The target is an isochorismatase-like domain-containing protein, shown here as a sequence that may be one domain of it: MNPAALIVIDVQYAFDDQTYWGKRNNPGCESNISCLVSTWQDRGWPIVVVRHDSDRPGSPLHPSSAKHSFKDCVPQNFDLLVTKNVNSAFYGTPSLEEWLHTRGINKLVICGITTNHCCETTARMAGNLGFDVSFILDATACFPRTDHEGKTVSADEIMRATAANLHGEFANVMTTANYVEACARNFN
The binder is a 93-residue minibinder, and this is the parent sequence we begin from: SGSGLTPREQRFFVLLAKQMVQSTEARLSLASPELAAFAASGEFRELSERFLAAVERFAETGDPRAAREIRRLARRLNATPFNQNLIDEYLER

Folding the sequences together gives this model.
């Protein structure tokens, strides 16, 4: 039985820039990511780290930005680095789909930033590609967005909408605690 | 073939080994300055070439000397626990 791959998406200091993004929700996001990483490290299971390399020179996610680097919760001992300049990790480099296929991995666990863009897009694509996806909602975070009529949608409303859009169609939406408890049960 | 691997498994082991070298280079490049210097070094390149050659030899022949060399070189290349487990699965046929 092949273990699930943990996909840690775009957990970079760039997302602390409140002027650029606004105020982020879920202050426990990084703690929850650390919990998942520790679980994977204790078991020797595969960890994929995704880095966003923005093409936009003014973006804090541009490689020249002082804030481009990974946050401390991102493990140094990962098995794959995927770099991308679009939302889906599956359009990054090297090919994530090929890497997973070569290893017989068909189960993915997604965490990172932002809930509704890179995490959701990657989860949707993974679901369409036939992967068994667990989306760890409280191990993601996002920002308020302005809708097409100029009205603010709060980060929590966006997160709830992402959960509803993914669950049962593209992914099994879970909490960190629920996933870790299920892991302990199923693997001793 | 003497490795106990099917032709498809032989091709996958070779491809997997190439992916491991690429992933390891990227990982070490982001680690400590010492590990980044190693990843950029001629030593890393030489160890990687020997590792890939040993994998091809084992896939083709099942030679236990190649198997021992693969394990030794994986450690020198700073293989992750996941990569070491995966290598062991292929070598233990």
């Amino acid at each position: 039985m092949n273990p699930a791959a943990l996909i840690v998406i775009d957990v970079q200091y760039a997302f602390d820039d409140q002027t650029y993004w606004g105020k982020r929700n879920n202050p426990g996001c990084e703690s929850n990511i650390s919990c998942l990483v520790s679980t994977w490290q204790d078991r020797g299971w595969p960890i994929v780290v995704v880095r966003h390399d923005s093409d936009r020179p003014g973006s804090p996610l541009h490689p020249s930005s002082a804030k481009h680097s990974f946050k401390d919760c991102v493990p140094q001992n990962f098995d794959l680095l995927v770099t991308k300049n679009v939302n889906s990790a599956f359009y990054g480099t090297p090919s994530l789909e090929e890497w997973l296929h070569t290893r017989g991995i068909n189960k993915l666990v997604i965490c990172g930033i932002t809930t509704n863009h890179c995490c959701e897009t990657t989860a949707r694509m993974a679901g369409n590609l036939g992967f068994d996806v667990s989306f760890i909602l409280d191990a993601t975070a996002c920002f308020p967005r302005t809708d097409h009529e100029g009205k603010t949608v709060s980060a929590d409303e966006i997160m709830r909408a992402t959960a509803a859009n993914l669950h049962g169609e593209f992914a099994n939406v879970m909490t960190t605690a629920n996933y870790v408890e299920a892991c302990a049960r199923n693997f001793n | 073939s003497g490795s106990g691997l099917t032709p498809r498994e032989q091709r996958f082991f070779v491809l997997l080994a190439k992916q491991m070298v690429q992933s390891t280079e990227a990982r070490l490049s982001l680690a400590s300055p010492e590990l980044a210097a190693f990843a950029a070094s001629g030593e890393f390149r030489e160890l990687s070439e020997r590792f890939l050659a040993a994998v091809e030899r084992f896939a083709e022949t099942g030679d236990p000397r190649a198997a021992r060399e693969i394990r030794r070189l994986a450690r020198r290349l700073n293989a992750t626990p996941f990569n070491q487990n995966l290598i062991d699965e292929y070598l233990e046929r």

Where do the two meet? On the target, one helix offers Trp99, Thr102 and Arg103. Beside it lie a loop with Trp45 and Pro46, another loop running from Gln76 to Asp79, and Leu81 on a strand. The binder answers mainly with two helices. Its first helix brings Leu15, Leu16, Gln19, Ser23, Ala26, Arg27 and Leu30. Its last helix brings Phe82 and Leu86, with Thr80 in the loop just before it.

Everything here is computed, not measured: the poses are modelled, and each change in binding reflects how a structure prediction model scores that variant's interface.

## Arg8 and Thr80

Q: Quick question: do leucine in place of Arg8 and glutamate in place of Thr80, made together, help the binder bind the target better?

A: No, the mutant is predicted to bind much worse, so the parent sequence stays. In the parent, the binder's Thr80 packs against the target's Asp79 and hydrogen-bonds to it, while Arg8 only grazes His101. The mutant has no reliable modelled pose, so its new contacts can't be read. Glutamate would bring a negative charge up to Asp79, also negative, and repulsion is a plausible cause. With two mutations at once, neither can be blamed alone.

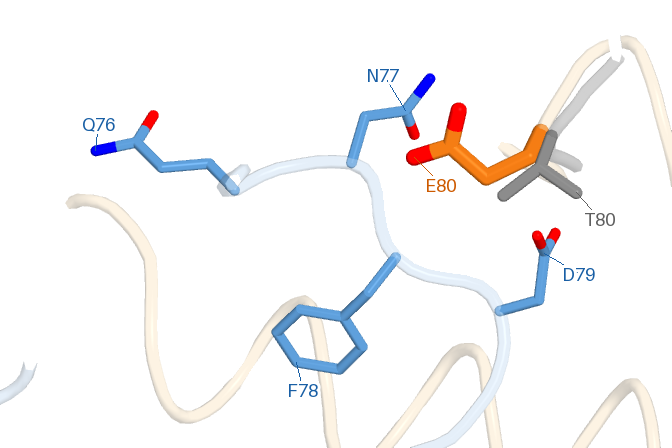
Glutamate in place of Thr80, laid onto the parent's pose near the target's Asp79, with the old side chain gray, the new one orange and the target's residues blue. Each close-up shows one of several predicted models, with close polar atoms joined by dashes; a bond that most other predictions lack is treated as absent in the text.

## Leu16

Q: True or false: the mutant with arginine in place of Leu16 is predicted to outperform the parent sequence in binding the target.

A: False, it is predicted to underperform by a wide margin, and the parent is kept. Leu16, on the binder's first helix, rests against the target's Thr102 and Arg103. Arginine swaps a greasy side chain for a positive one beside Arg103, which is positive too. Like charges probably repel here, though the model offers no dependable pose to confirm it.

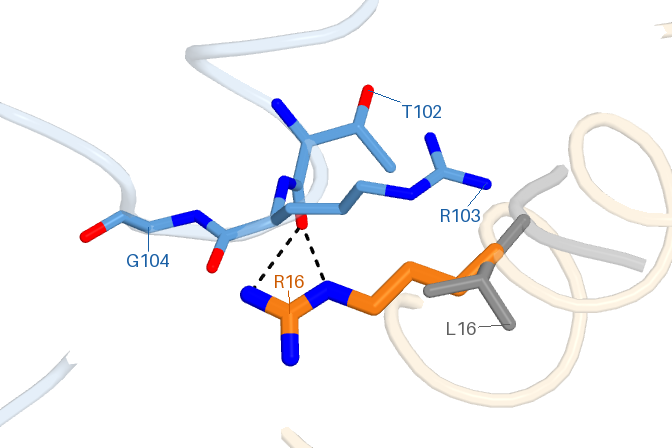
Arginine in place of Leu16, near the target's Thr102 and Arg103.

## Ser23

Q: Hypothetically, would leucine in place of Ser23 make this binder worse at binding the target, or better?

A: Worse, and by a lot, according to the prediction; the parent sequence stands. Ser23 is small, and its side chain hydrogen-bonds to the backbone of the target's Asp79. Leucine can't make that bond and is a good deal bulkier. Either difference could hurt, and without a trustworthy pose this mutant can't tell us which.

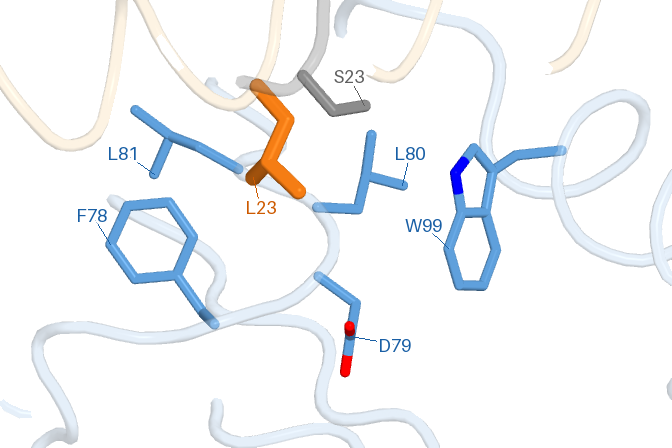
Leucine in place of Ser23, near the target's Asp79, Leu80 and Trp99.

## Leu86

Q: Would glutamate in place of Leu86 tighten or loosen the grip on the target?

A: Loosen it, and severely, the model predicts, so this mutation is not carried forward. Leu86 sits on the binder's last helix and packs against the target's Arg103. Shouldn't a negative glutamate be drawn to a positive arginine? On charge alone, one might expect so. The contacts don't explain the result, since the mutant's pose is unsettled. Perhaps this spot suits a greasy side chain better than a charged one.

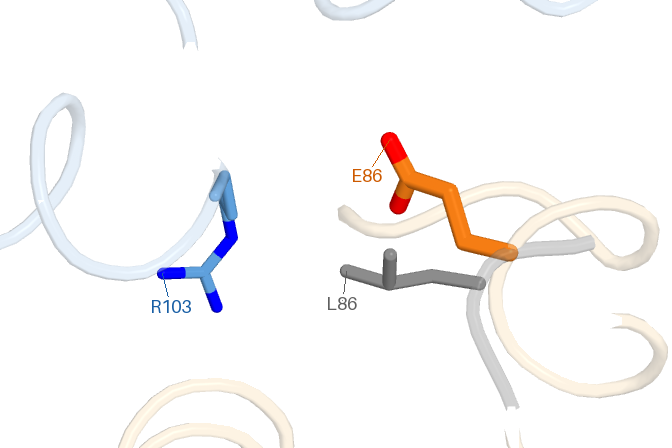
Glutamate in place of Leu86, laid onto the parent's pose near the target's Arg103.

## Phe82 and Leu86

Q: Quick question: do tyrosine in place of Phe82 and phenylalanine in place of Leu86 together make the binder bind the target better?

A: No, it is predicted to bind worse, and the parent remains in place. Tyr82 keeps all of Phe82's modelled neighbors on the target: Trp45, Pro46, Asp79 and Arg103. Phe86, by contrast, loses Leu86's packing on Arg103. Thr80 gains some packing on Asn77, evidently not enough to compensate. The lost contact points toward position 86, but the pair was tested together, so that is only a suspicion.

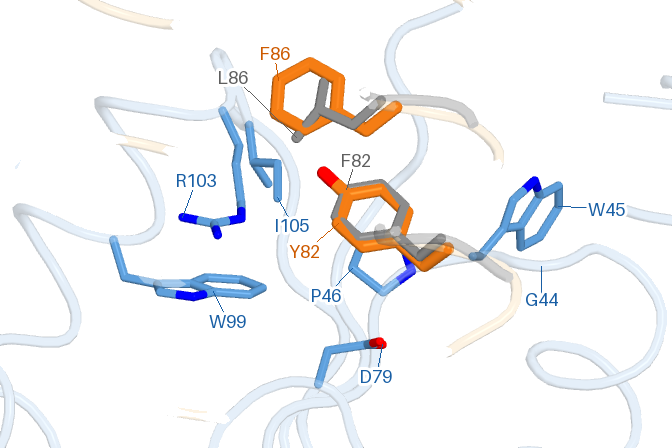
Tyrosine in place of Phe82 and phenylalanine in place of Leu86, near the target's Trp45, Pro46, Asp79 and Arg103.

## Gln19 and Phe82

Q: True or false: the mutant with aspartate in place of Gln19 and glutamine in place of Phe82 is predicted to outperform the parent sequence.

A: False, it is predicted to fall far short, and the parent is retained. Gln19 is a busy residue: it packs on the target's Trp99, Thr102 and Arg103 and hydrogen-bonds to the last two. Aspartate is shorter and probably can't cover as much. Glutamine at 82 gives up an aromatic ring beside Trp45 and Pro46. No firm pose emerges, and the two effects can't be separated.

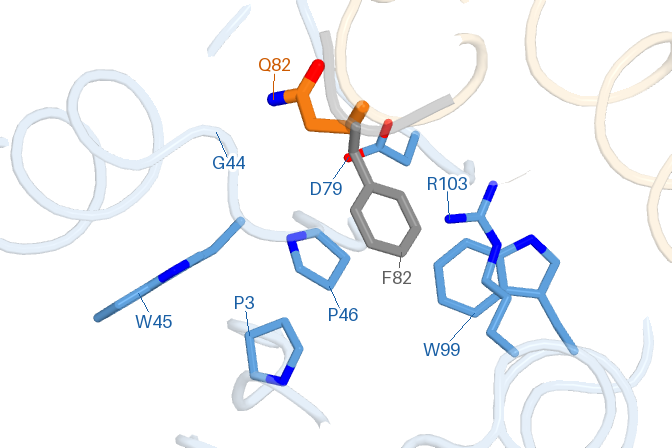
Glutamine in place of Phe82, near the target's Trp45, Pro46, Asp79 and Arg103.

## Arg8 and Leu30

Q: Hypothetically, would histidine in place of Arg8 and aspartate in place of Leu30 make this binder worse at binding the target, or better?

A: Worse, with a large predicted drop, so the parent sequence is unchanged. Leu30 packs on the target's Phe78, one greasy side chain against another. Aspartate puts a charge there instead, a poor partner for an aromatic ring. That is the likelier culprit, as Arg8 hardly touches the target, but the mutations were not tried separately.

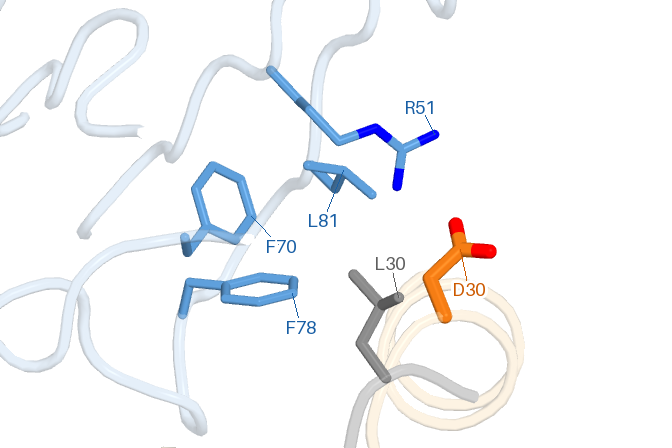
Aspartate in place of Leu30, near the target's Phe78 and Leu81.

## Gln19

Q: Would phenylalanine in place of Gln19 tighten or loosen the grip on the target?

A: Loosen it greatly, by the model's prediction; Gln19 stays. This time the position is tested alone. Phenylalanine has plenty of surface for packing, but its side chain can't form the hydrogen bonds that Gln19 makes with the target's Thr102 and Arg103. Losing that polar pairing is a reasonable explanation, though the mutant's own pose is too uncertain to inspect.

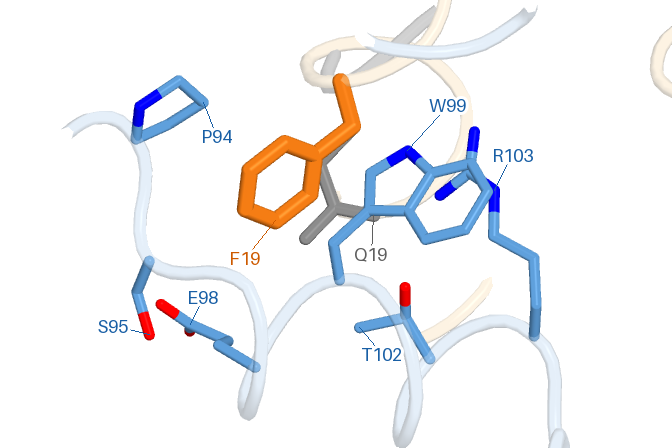
Phenylalanine in place of Gln19, near the target's Trp99, Thr102 and Arg103.

## Arg27

Q: Quick question: does phenylalanine in place of Arg27 make the binder bind the target better?

A: No, binding is predicted to be much worse, and the parent keeps its arginine. Arg27 packs along the target's Gln76, Asn77 and Phe78, and its side chain hydrogen-bonds to the backbone of Phe78. Phenylalanine might still pack, but it can't replace that bond. The loss of polar contact probably matters, although no confident model of the mutant shows what takes its place.

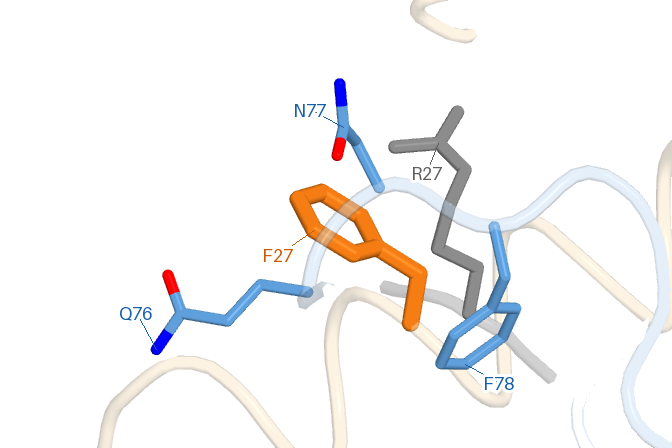
Phenylalanine in place of Arg27, near the target's Gln76, Asn77 and Phe78.

## Phe82

Q: True or false: the mutant with isoleucine in place of Phe82 is predicted to outperform the parent sequence.

A: False, it is predicted to do far worse, so Phe82 is kept. Isoleucine is greasy too, so what is missing? The aromatic ring. Phe82 packs against the target's Trp45, Pro46, Asp79 and Arg103, and a ring is well suited to company such as tryptophan and arginine. That is an inference, as the mutant's pose can't be relied on.

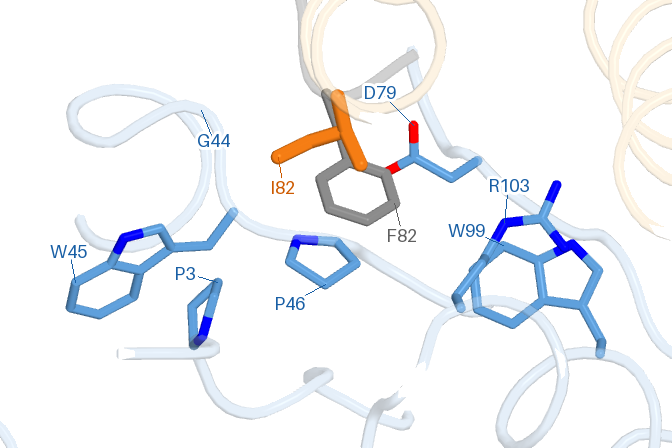
Isoleucine in place of Phe82, near the target's Trp45, Pro46, Asp79 and Arg103.

## Ala26 and Leu86

Q: Hypothetically, would leucine in place of Ala26 and phenylalanine in place of Leu86 make this binder worse at binding the target, or better?

A: Worse, and heavily so in the prediction; neither mutation is carried forward. Ala26 is a small residue packing on the target's Leu81, and leucine may be too big for the space. Phenylalanine at 86 also adds bulk. The model finds no convincing pose, and the result belongs to the pair.

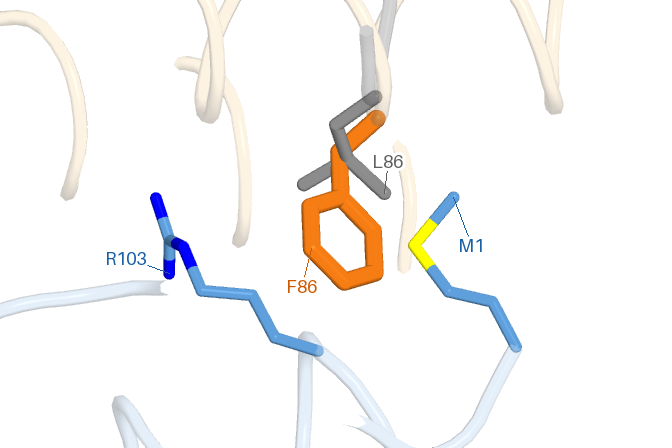
Phenylalanine in place of Leu86, near the target's Met1 and Arg103.

## Leu16 and Pro81

Q: Would phenylalanine in place of Leu16 and arginine in place of Pro81 tighten or loosen the grip on the target?

A: Tighten it, the model predicts, and this mutant becomes the new parent sequence. Phe16 still packs on the target's Arg103, though no longer on Thr102. Pro81 made only slight contact, whereas Arg81 packs on Gly44 and hydrogen-bonds to the backbone of Asp42. Arg27 also gains a hydrogen bond to Asn77, while Ser23 loses its bond to Asp79. Arginine's length and polarity plausibly help at 81, but the pair shares the credit.

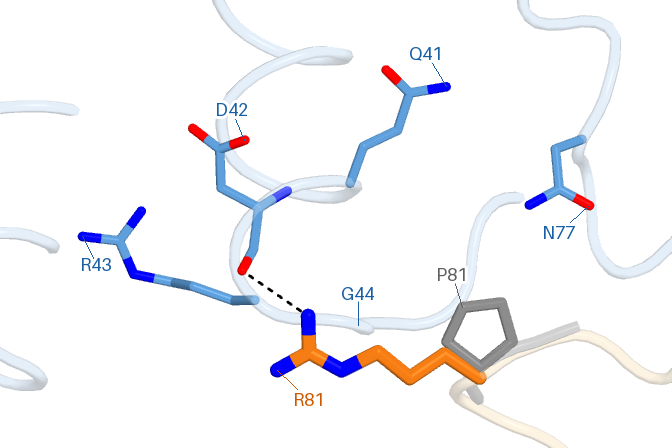
Arginine in place of Pro81, near the target's Gln41, Asp42, Gly44 and Asn77.

## Phe12

Q: Quick question: does arginine in place of Phe12 make the binder bind the target better?

A: Yes, predicted binding goes up, and the mutation joins the parent sequence. Phe12 only brushed the target's His101 and Thr102. Arg12 packs properly on Thr102. A long, polar side chain may suit this lightly covered spot better than a greasy ring with little to rest on. Here one mutation was made alone, so the gain is its own.

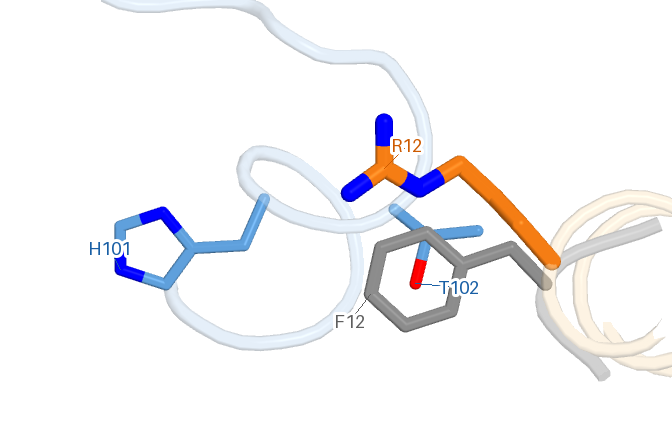
Arginine in place of Phe12, near the target's His101 and Thr102.

## Phe16

Q: True or false: the mutant with tyrosine in place of Phe16 is predicted to outperform the parent sequence.

A: False, it is predicted to underperform badly, and Phe16 remains. The puzzle is that both side chains pack on the target's Arg103, so the listed contacts don't explain the drop. The two differ by a single hydroxyl group. Perhaps a polar group is unwelcome at this position, but that is a guess from chemistry, not something the pose shows.

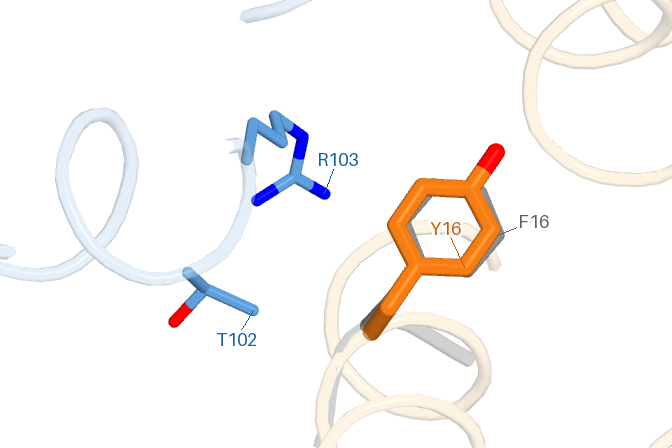
Tyrosine in place of Phe16, near the target's Thr102 and Arg103.

## Leu15 and Phe82

Q: Hypothetically, would phenylalanine in place of Leu15 and alanine in place of Phe82 make this binder worse at binding the target, or better?

A: Worse, by a large predicted margin, so the parent stands. Phe15 keeps Thr102 and adds packing on the target's Glu98. Ala82 still meets Trp45 and Pro46 but loses Asp79 and Arg103. Gln19 also loses its hydrogen bond to Thr102 and its packing on Arg103. Alanine is probably too small to fill the place of a ring, though the mutations came as a pair.

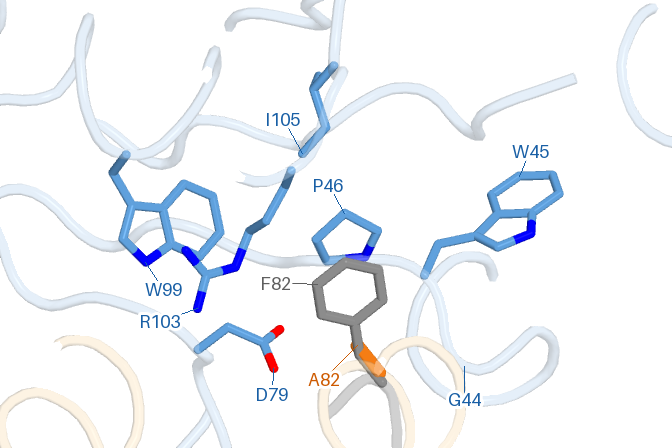
Alanine in place of Phe82, near the target's Trp45, Pro46, Asp79 and Arg103.

## Ser23 and Arg27

Q: Would histidine in place of Ser23 and valine in place of Arg27 tighten or loosen the grip on the target?

A: Loosen it, with a large predicted loss, and the parent is unchanged. His23 finds new partners, packing on the target's Leu80 and Trp99 and hydrogen-bonding to Trp99. Val27, however, keeps only Phe78 and makes no hydrogen bond. Gln19 loses contacts with Trp99, Thr102 and Arg103. Perhaps the larger histidine disturbs its surroundings while the short valine gives up reach; the pair can't say which weighs more.

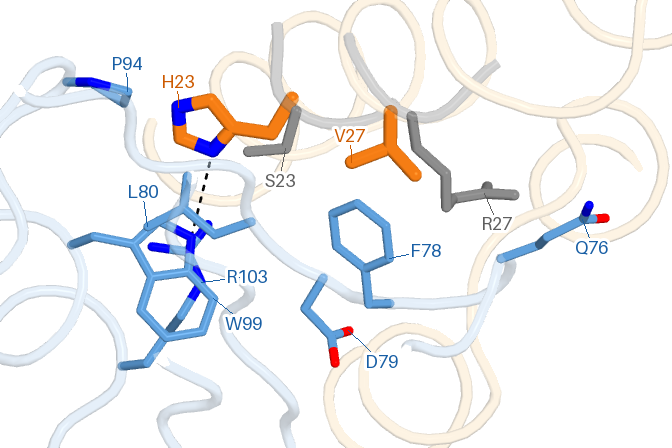
Histidine in place of Ser23 and valine in place of Arg27, near the target's Phe78, Asp79, Leu80 and Trp99.

## Ser23 and Phe82

Q: Quick question: do alanine in place of Ser23 and tyrosine in place of Phe82 make the binder bind the target better?

A: Yes, predicted binding goes up, and the mutant becomes the parent sequence. Ala23 gives up the hydrogen bond to the backbone of Asp79, present again in the latest parent's model, and packs on the target's Leu80. Tyr82 keeps the ring and all four of Phe82's neighbors. A small greasy residue beside a leucine is sensible chemistry, but the gain belongs to the pair.

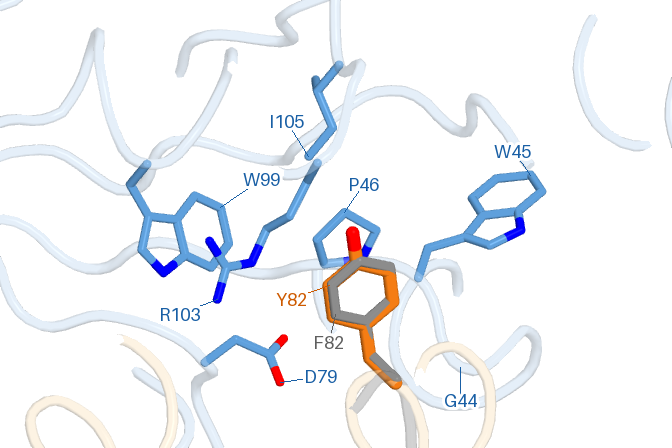
Tyrosine in place of Phe82, near the target's Trp45, Pro46, Asp79 and Arg103.

## Leu86 once more

Q: True or false: the mutant with valine in place of Leu86 is predicted to outperform the parent sequence.

A: False, the two are predicted to tie, and the parent keeps its leucine. In this parent, Leu86 makes only marginal contact with the target's Arg103, and Val86 makes no lasting contact at all. With so little to lose, one greasy side chain probably does as well as the other.

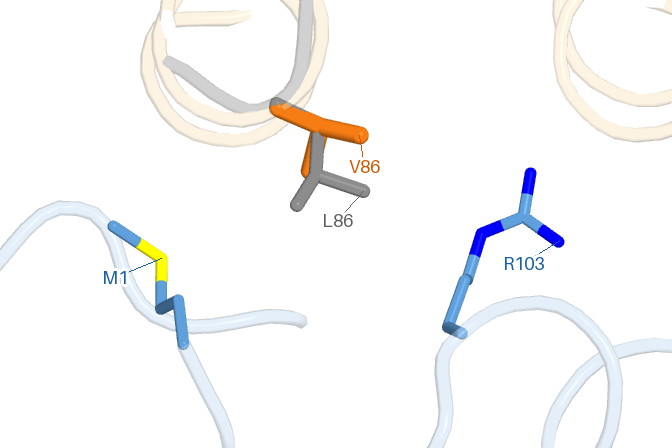
Valine in place of Leu86, near the target's Met1 and Arg103.

## The design we end with

The best design is the parent carrying Arg12, Phe16, Ala23, Arg81 and Tyr82, and it is predicted to bind far better than the starting sequence: SGSGLTPREQRRFVLFAKQMVQATEARLSLASPELAAFAASGEFRELSERFLAAVERFAETGDPRAAREIRRLARRLNATRYNQNLIDEYLER

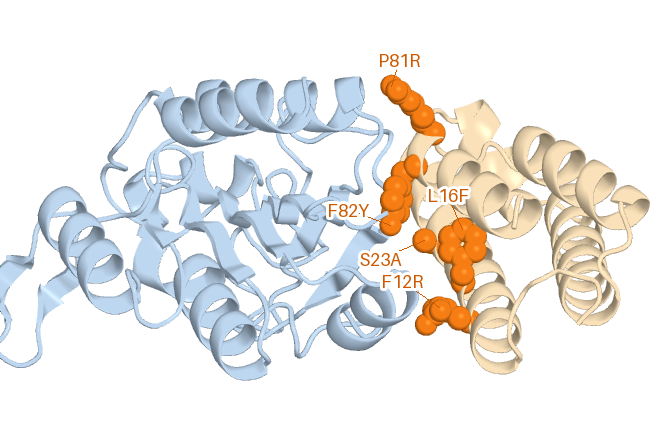
The whole final complex, with the target pale blue, the binder pale orange and the side chains that differ from the start shown as orange spheres.

## What does this target want from a binder?

These lessons are what the predictions favor; whether any of these designs binds in reality is unknown.

Against the target's Trp45, Pro46, Asp79 and Arg103, position 82 wants an aromatic ring. Isoleucine alone fails, glutamine and alanine fail in pairs, and tyrosine appears in both a losing and a winning pair.

Facing Thr102 and Arg103, keep Gln19, which both packs and hydrogen-bonds. Position 16 favors a greasy side chain: arginine and tyrosine each fail alone, while phenylalanine arrives in a winning pair. At position 12, arginine is favored over phenylalanine.

Along Gln76, Asn77 and Phe78, keep the long, hydrogen-bonding Arg27. Leu30 suits Phe78, and aspartate there is suspect.

Near Asp79 and Leu80, position 23 seems to want something small. Leucine fails alone, histidine fails in a pair, and alanine succeeds in one, even without serine's hydrogen bond. Leucine at 26 is also doubtful.

By the loop at Asp42 and Gly44, Arg81 reaches contacts that proline can't, though its gain came alongside Phe16. Next to Asp79, be wary of adding negative charge at position 80.

Position 86 tolerates leucine or valine. Avoid glutamate, and treat phenylalanine with caution, since both pairs containing it lose.